Mutating a nanobody against an actinomycete protein

The target was a pyridoxamine 5'-phosphate oxidase N-terminal domain-containing protein from Actinomycetes.

Target sequence: MTAPTLPEVSQAIGDLLRQEEIATLATIDDDGAPSASTMHIAADGFSVYVHTFTYNRKYTEMLTEPRVSYAVAHLGSYEERFQVYSLQVKGRAKLLTDPADIGRAVQVSTEQFPWLADTSMYDNIKTPDDYSQQVFFRIDPISALWTDNRVRLLWRTILEFTPDGSSATTMRPYDEVVGRRTAQH

Starting nanobody, numbered sequentially along the chain: QVQLVESGGGLVQAGDSLRLACAASGIDLNKAEVGWFRQAPGKEREYIARIVFKVDVAYYADSVKGRYTISRDNAKNTAYLQMNSLKPEDTANYYCAALELTDEFRPDGEFDYWGQGTQVTVSS

Here is the predicted structure of the unmutated complex.
């Protein structure tokens, strides 16, 4: 009944990012038009890792324009079909080059996707002298739109994050942020 | 028809510099990932450097890092490998390779197009 607090919303967002395997990632192509990709995500706090290859178009797109957006949603059973909750993130993508950062991304991804531990997919990027065409980007959140029908239908809030994306700092009702005009008459 | 033609190899002394060229036709190197490889006699081919010229991001093997630099001349559709402080262990056939940017999965090190190679010999 009462509106969730910032800590409660932050927890719910973190849970969604660790729960869901797939996000729709939006990038900007050479013509300035949107590109969309279905990506596996692995959450590290409020940041997500995405894995790609240096020959993929999204590699060049994210390096050229690191401001990206992604969306994740959860739809429960048919019985709970109206209890959708979703996240739209505006973030900044950073190519990981430091071996410690790459190792962290591999660790987090393997924990979230246990089937990766039984493959050799990341074997060629596990050493410091890795020439692999496989790379990770980390997407750090700048702002997010959280929609949670479990609170009430179309309950929405906008979050801002710290500069490093490590925590949410403010939470404002969607109607107060998005330009909405009260009719004068 | 894609063709890659290496040139600039030769015999040099340890400590010298050499610049290899990889001239491309039938493929725009600005829309490709370009790799440099070398193979010494009796050894496996070694992946030594790669670059995506569109974003100018290069990676180098530790054995050549700080000594080798990839560059390009877009007007000539040509990639270069500048090799400085050459050592006898740099003696090898040097190959360039190219892979058009794609969203398809590719195994590491599998490039679609390869040059013929150019020999670099470094004497002590």
């Amino acid at each position: 009944m009462t509106a969730p607090t910032l800590p409660e919303v932050s927890q719910a967002i973190g849970d969604l990012l660790r729960q869901e395997e797939i996000a729709t990632l939006a990038t900007i192509d050479d013509d300035g038009a949107p590109s969309a990709s279905t990506m596996h995500i692995a959450a590290d706090g409020f940041s997500v890792y995405v894995h790609t290859f240096t020959y993929n178009r999204k590699y060049t797109e994210m390096l050229t324009e690191p401001r990206v957006s992604y969306a994740v949603a959860h739809l429960g059973s048919y019985e709970e079909r109206f209890q959708v909750y979703s996240l739209q993130v505006k973030g900044r993508a950073k190519l990981l080059t430091d071996p410690a950062d790459i190792g962290r991304a591999v660790q987090v991804s393997t924990e979230q996707f246990p089937w990766l531990a039984d493959t050799s997919m990341y074997d060629n990027i596990k050493t410091p002298d890795d020439y692999s065409q496989q790379v990770f980007f980390r997407i750090d959140p700048i702002s997010a739109l959280w929609t949670d029908n479990r609170v009430r239908l179309l309950w929405r809030t906008i979050l801002e994050f710290t500069p490093d994306g490590s925590s949410a700092t403010t939470m404002r009702p969607y109607d107060e942020v998005v330009g909405r005009r009260t009719a004068q008459h | 028809q894609v063709q890659l033609v290496e040139s600039g190899g030769g015999l040099v002394q340890a400590g010298d510099s050499l610049r290899l060229a990889c001239a491309a036709s039938g493929i725009d190197l600005n829309k490709a990932e370009v790799g440099w490889f070398r193979q010494a006699p009796g050894k496996e081919r070694e992946y030594i450097a790669r670059i995506v010229f569109k974003v100018d991001v290069a990676y180098y093997a530790d054995s050549v890092k700080g000594r080798y630099t990839i560059s390009r001349d877009n007007a000539k559709n040509t990639a270069y490998l500048q090799m400085n402080s050459l050592k006898p262990e740099d003696t090898a056939n040097y190959y360039c390779a190219a892979l058009e940017l794609t969203d398809e999965f590719r195994p590491d090190g599998e490039f679609d197009y390869w040059g013929q190679g150019t020999q670099v010999t470094v004497s002590s």

All structures and outcomes described here were computed rather than measured, and real binding may differ.

The first round made the binder mutations E33→N, V52→T and L99→M. E33, in CDR1, had hydrogen-bonded to target T54 and Q133; V52, in CDR2, had rested against target T54 and Y59; and L99, in CDR3, against target Y55. Predicted affinity was lower, and the starting design remained the parent sequence. The variant could not be placed reliably, although the shorter asparagine may have fallen short of the glutamate's partners.

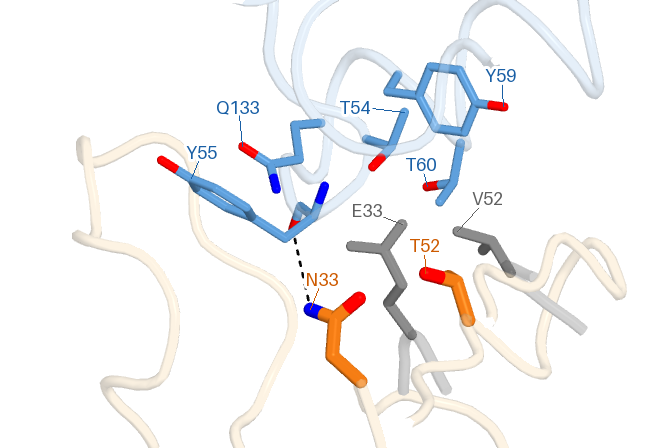
E33→N and V52→T are shown near target T54, Y59 and Q133, with old side chains gray, new ones orange and target residues blue. Dashes in these pictures mark polar contacts in a single prediction; the text counts only contacts that most of the models share.

The second round combined Y59→R, L99→V and R106→S. Binder Y59, in CDR2, had only grazed target L95, while L99 and R106 lay against target Y55, R106 also bonding to it through its backbone. The modelled interface deteriorated sharply, leaving no dependable binding mode. The smaller valine and serine may have left that target ring poorly covered.

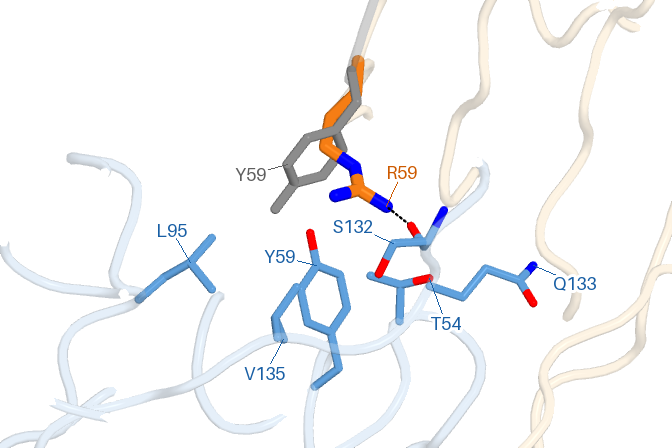
Binder Y59→R is shown among target T54, Y59, L95 and S132.

The third round altered CDR3 with F105→Y, R106→K and F111→Y. F105 had leaned on target F53 and R106 on target Y55, whereas F111 hardly reached target Q133. These mutations were predicted to stabilize the complex greatly, and the variant became the parent sequence. Y105 and K106 kept the old contacts, and Y111 brushed target Y131 and Q133. Elsewhere, binder Y59 met target T54 and hydrogen-bonded to target Y59, and binder K54 settled against target D30, while some contacts with target Y131 and Q133 disappeared. The benefit may have come from a subtle reseating of the binder, but no single mutation could be credited.

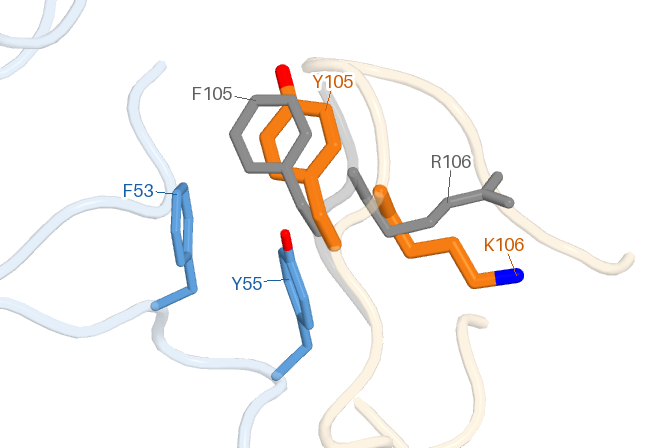
R106→K and F105→Y are shown beside target F53 and Y55.

Next came L99→I, L101→I and D108→N, all in CDR3. Both leucines had touched target Y55, and D108 had hydrogen-bonded to target N124 and lain against target Y131. The variant had lower predicted affinity and was dropped. Both isoleucines still met target Y55, I101 also reached target R57, and N108 touched target N124 but bonded to the backbone of target Q133. Binder Y59 lost its newly acquired contacts, which may have outweighed these gains.

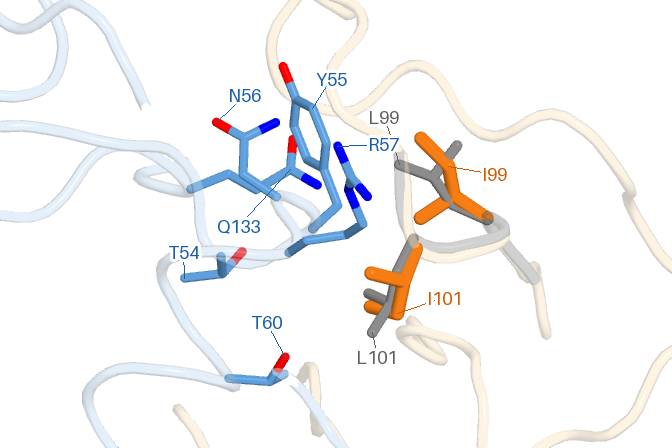
L101→I and L99→I are shown around target Y55, N56 and R57.

The fifth round introduced Y59→W, T102→L and D103→E. Binder Y59 had engaged target T54 and Y59. In CDR3, the backbone of T102 had bonded to target Y55 and N56, and D103 had held target R57 by a salt bridge and a hydrogen bond to its backbone. The set was predicted to destabilize the complex severely. L102 kept the backbone bonds and added another, and E103 paired with target R57 and K58, but W59 moved to target S132 and framework Y47 left target Y131. Losses outside CDR3 therefore offered a plausible explanation.

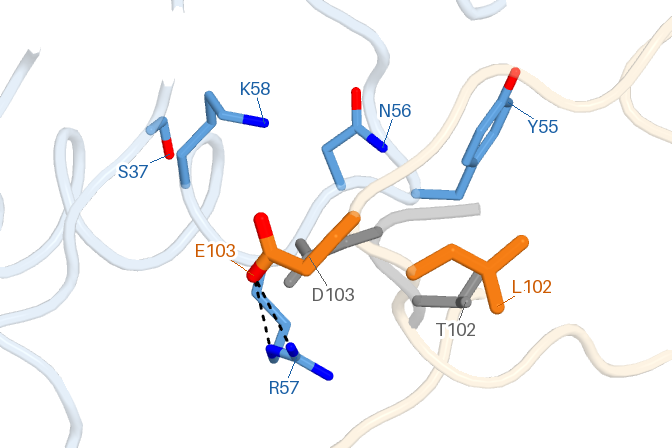
T102→L and D103→E are shown along target Y55, N56, R57 and K58.

In the sixth round the mutations were V57→K, L101→I and G109→M. V57, in CDR2, had skimmed target Y59 and L63, L101 had rested on target Y55, and G109, in CDR3, had scarcely met target Y131. The modelled interface improved, and all three entered the parent sequence. K57 remained peripheral, I101 spanned target Y55 and R57, and M109 lay against target Y131 and Q133, though binder K54 lost its packing against target D30. Methionine may have filled space that glycine left empty, but its effect was not isolated.

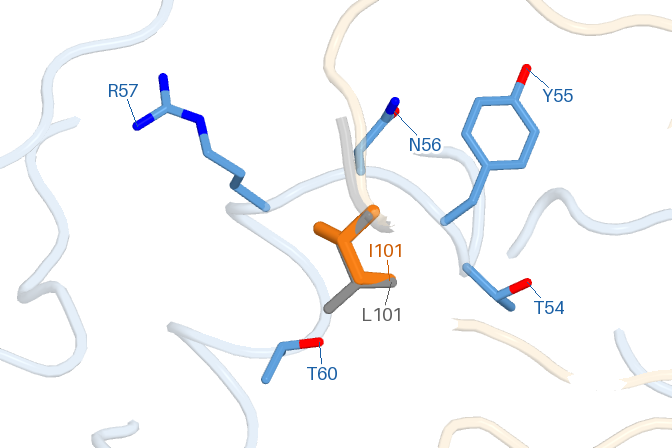
L101→I is shown with target T54, Y55 and R57.

The seventh round tested L99→Y, E104→V and Y105→W. L99 had contacted target Y55, E104 had lightly touched target Y55 and N56, and Y105 had nestled against target F53 and M121. Predicted affinity was much lower. No trustworthy arrangement emerged, so crowding by the larger rings was only a possible cause.

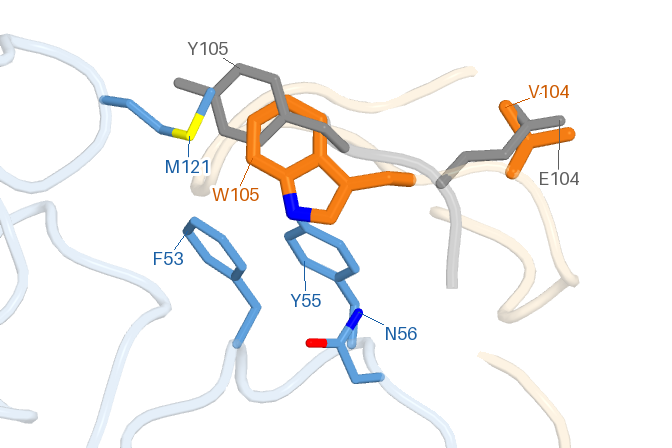
Y105→W and E104→V are overlaid on the parent's pose near target F53, Y55 and M121.

E33→Q, V55→L and Y105→G followed. E33 had bonded to target T54 and Q133, V55 in CDR2 had sat against the target helix at T60 and L63, and Y105 had covered target F53 and M121. The modelled interface deteriorated badly, and the binder's position became uncertain. Removing an entire aromatic side chain was a likely cost, though the two milder mutations could also have contributed.

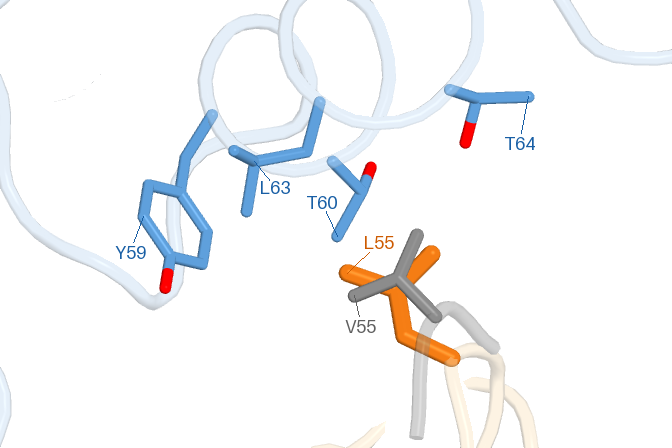
V55→L is shown beside target Y59, T60, L63 and T64.

The ninth round made V52→P, T102→I and D103→N. V52 had touched target Y59, T102 had paired backbone to backbone with target Y55, and D103 had formed salt bridges with target R57 and K58. Together they were predicted to destabilize the complex strongly, and no clear docking was found. Asparagine lacked the charge to match this basic patch, and proline may have distorted CDR2.

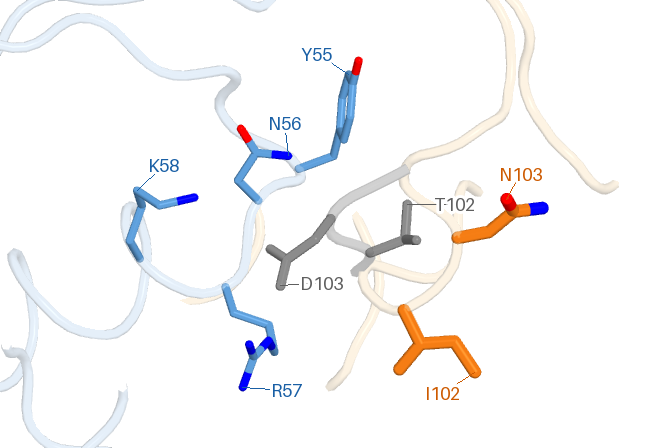
T102→I and D103→N are superimposed on the parent's pose beside target Y55, N56, R57 and K58.

The tenth round brought E33→K, V52→L and Y59→H. E33 had bonded to target T54 and Q133, while binder V52 and Y59 both met target Y59, the tyrosine through a hydrogen bond as well. Predicted affinity was far lower, and the new contacts could not be assigned. A lysine side chain cannot accept hydrogen bonds as glutamate does, which may have been part of the cause.

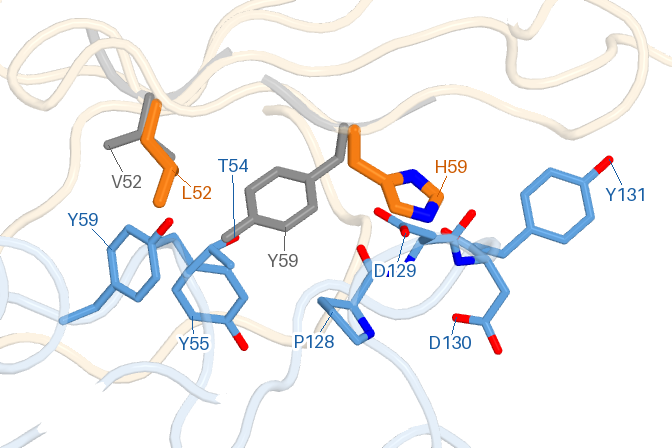
Binder Y59→H and V52→L are laid onto the parent's pose near target T54, Y59 and D130.

In the eleventh round, V55→Y, Y59→D and K106→F replaced residues that had contacted target T60 and L63, target T54 and Y59, and target Y55, respectively. The modelled interface deteriorated greatly, with no settled orientation. Tyrosine may have been too bulky against the helix, and aspartate too short to reach target Y59.

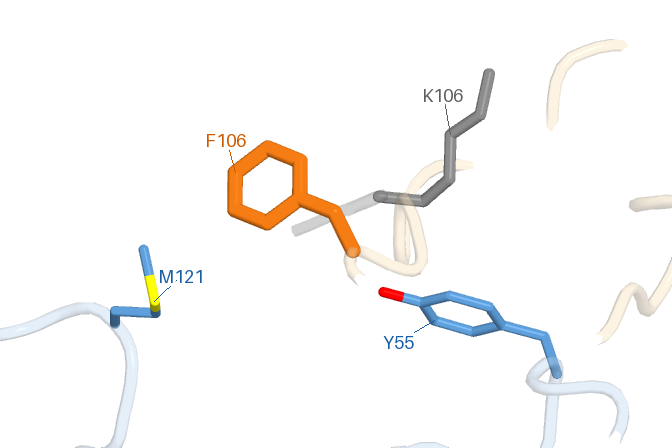
K106→F is overlaid on the parent's pose with target Y55 and M121.

The twelfth round joined V52→F, L99→V and Y105→P. Each old residue had lain against a target aromatic ring, those of Y59, Y55 and F53 in turn. Much lower predicted affinity resulted, without a credible structure for the complex. Proline removed a ring and restricted the CDR3 backbone, either of which could have been costly, and phenylalanine may have overfilled the valine's space.

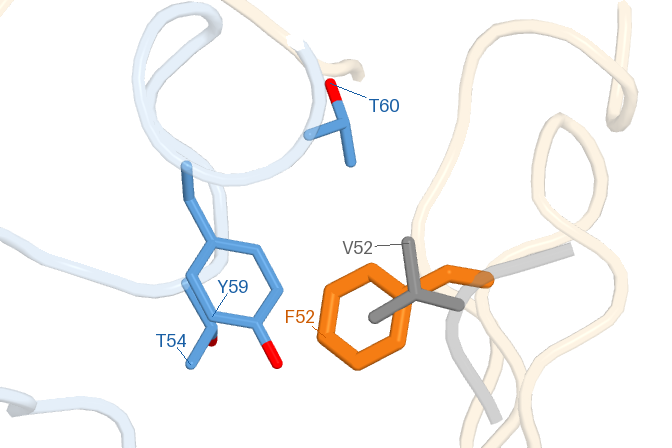
V52→F is shown next to target T54, Y59 and T60.

The thirteenth round tried Y59→V, E104→K and Y105→R. Binder Y59 had engaged target T54 and Y59, E104 had grazed target Y55 and N56, and Y105 had met target F53 and M121. The combination was predicted to destabilize the complex markedly, and its geometry was unresolved. Two contacting rings were gone, and the added positive charge may have been repelled by target R57 and K58.

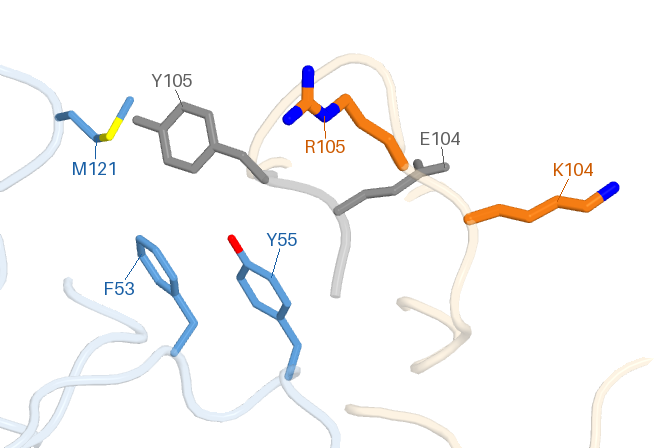
Y105→R and E104→K are placed on the parent's pose near target F53, Y55 and M121.

The fourteenth round comprised K57→G, I101→V and Y105→F. K57 had faintly touched target Y59 and L95, I101 had spanned target Y55 and R57, and Y105 had rested on target F53 and M121. Predicted affinity was again far lower. The binder shifted, leaving G57 and V101 without steady partners, while F105 lay against target W155 and D175 and bonded through its backbone to target R181. Trimming three side chains may have weakened the modelled preference for the original site.

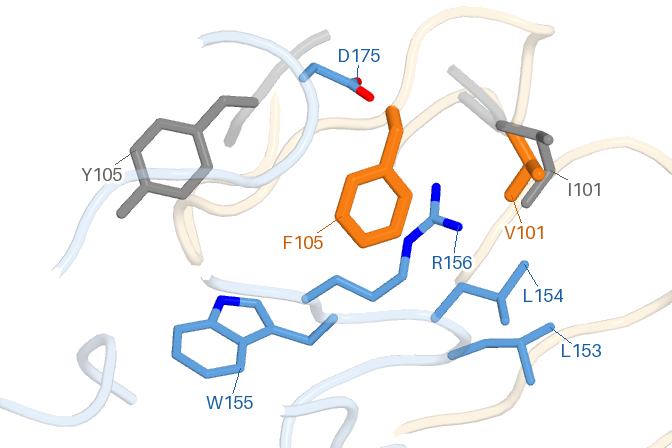
Y105→F and I101→V are shown near target W155, R156 and D175, with the parent binder laid onto the variant's pose.

E33→I, L99→R and Y111→L made up the fifteenth round. E33 had bonded to target T54 and Q133, L99 had adjoined target Y55, and Y111 had just reached target Q133. The modelled interface deteriorated severely, and no placement was convincing. Isoleucine at a polar contact and arginine at a hydrophobic one probably mismatched both surfaces.

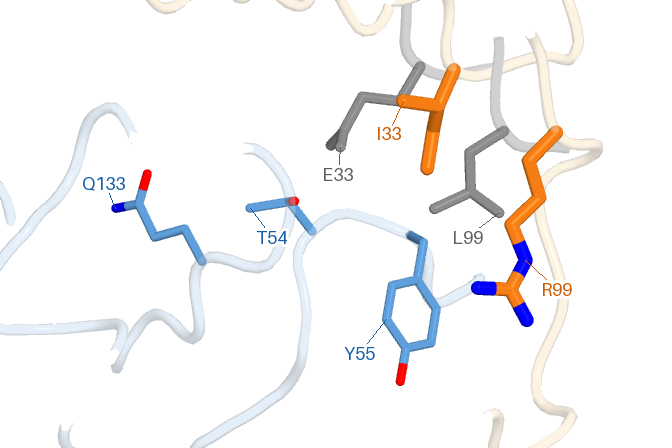
E33→I and L99→R are shown with target T54, Y55 and Q133.

The sixteenth round made R50→Q, Y59→F and Y111→A. R50, in CDR2, had bonded to the backbone of target S132 and leaned on target Q133, which Y111 brushed; binder Y59 had bonded to target Y59. These mutations were predicted to destabilize the complex greatly. No reliable contacts could be read, but losing the arginine's reach and the hydroxyl at position 59 may have removed useful hydrogen bonds.

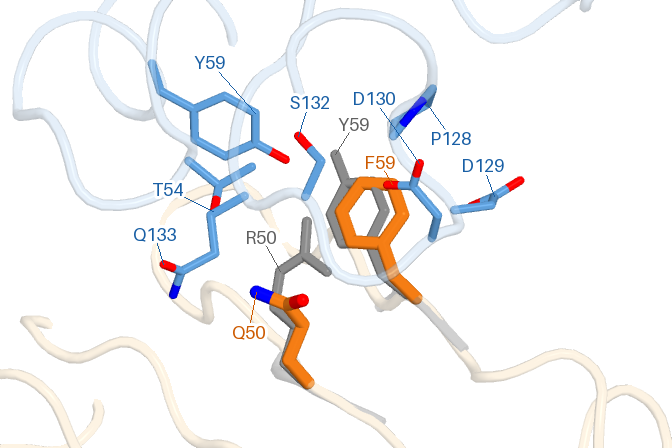
Binder Y59→F and R50→Q are superimposed on the parent's pose near target Y59, S132 and Q133.

The seventeenth round combined E33→S, Y105→F and Y111→F. E33 had bonded to target T54 and Q133, Y105 had touched target F53 and M121, and Y111 had skimmed target Q133. Predicted affinity was much lower. S33 had no lasting partner, F105 retained only target F53, and F111 stayed marginal. Binder K57 gained target L63, but binder Y59 exchanged its contact with target T54 and its bond to target Y59 for packing against target D130, and D103 lost its bond to the backbone of target R57. The loss of polar groups seemed to have loosened a wider network.

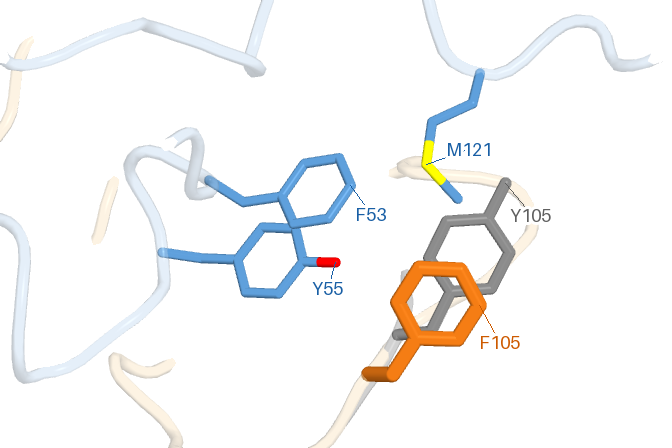
Y105→F is shown beside target F53, Y55 and M121.

The best design was the one from the sixth round, carrying V57→K, L101→I, F105→Y, R106→K, G109→M and F111→Y. Its interface was modelled with confidence, and its predicted affinity was far higher than that of the start.

Final sequence: QVQLVESGGGLVQAGDSLRLACAASGIDLNKAEVGWFRQAPGKEREYIARIVFKVDKAYYADSVKGRYTISRDNAKNTAYLQMNSLKPEDTANYYCAALEITDEYKPDMEYDYWGQGTQVTVSS

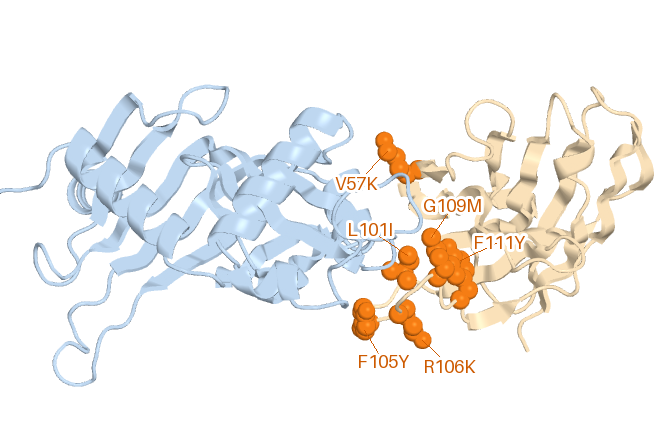
The whole final complex is shown with the target pale blue, the binder pale orange and the side chains that differ from the start as orange spheres.

The predictions favored a CDR3 that surrounded target Y55, using aliphatic side chains at binder positions 99 and 101 and backbone hydrogen bonds from T102 and K106. They also favored an acidic D103 facing target R57 and K58, tyrosine at 105 against target F53 and M121, and methionine at 109 against target Y131 and Q133. Outside that loop, the preferred binder had compact valines at 52 and 55 against the target helix, with hydrogen bonds from E33 to target T54 and Q133, from R50 to target S132, and from its own Y59 to target Y59.

Every combination that replaced binder E33, V52, Y59, L99 or Y105 fared worse, even when the substitution was conservative. Because mutations always came in groups, none of these positions was individually shown to be essential. Within that limit, the predictions argued against removing their polar groups, enlarging the valines or bringing positive charge toward the target's basic patch.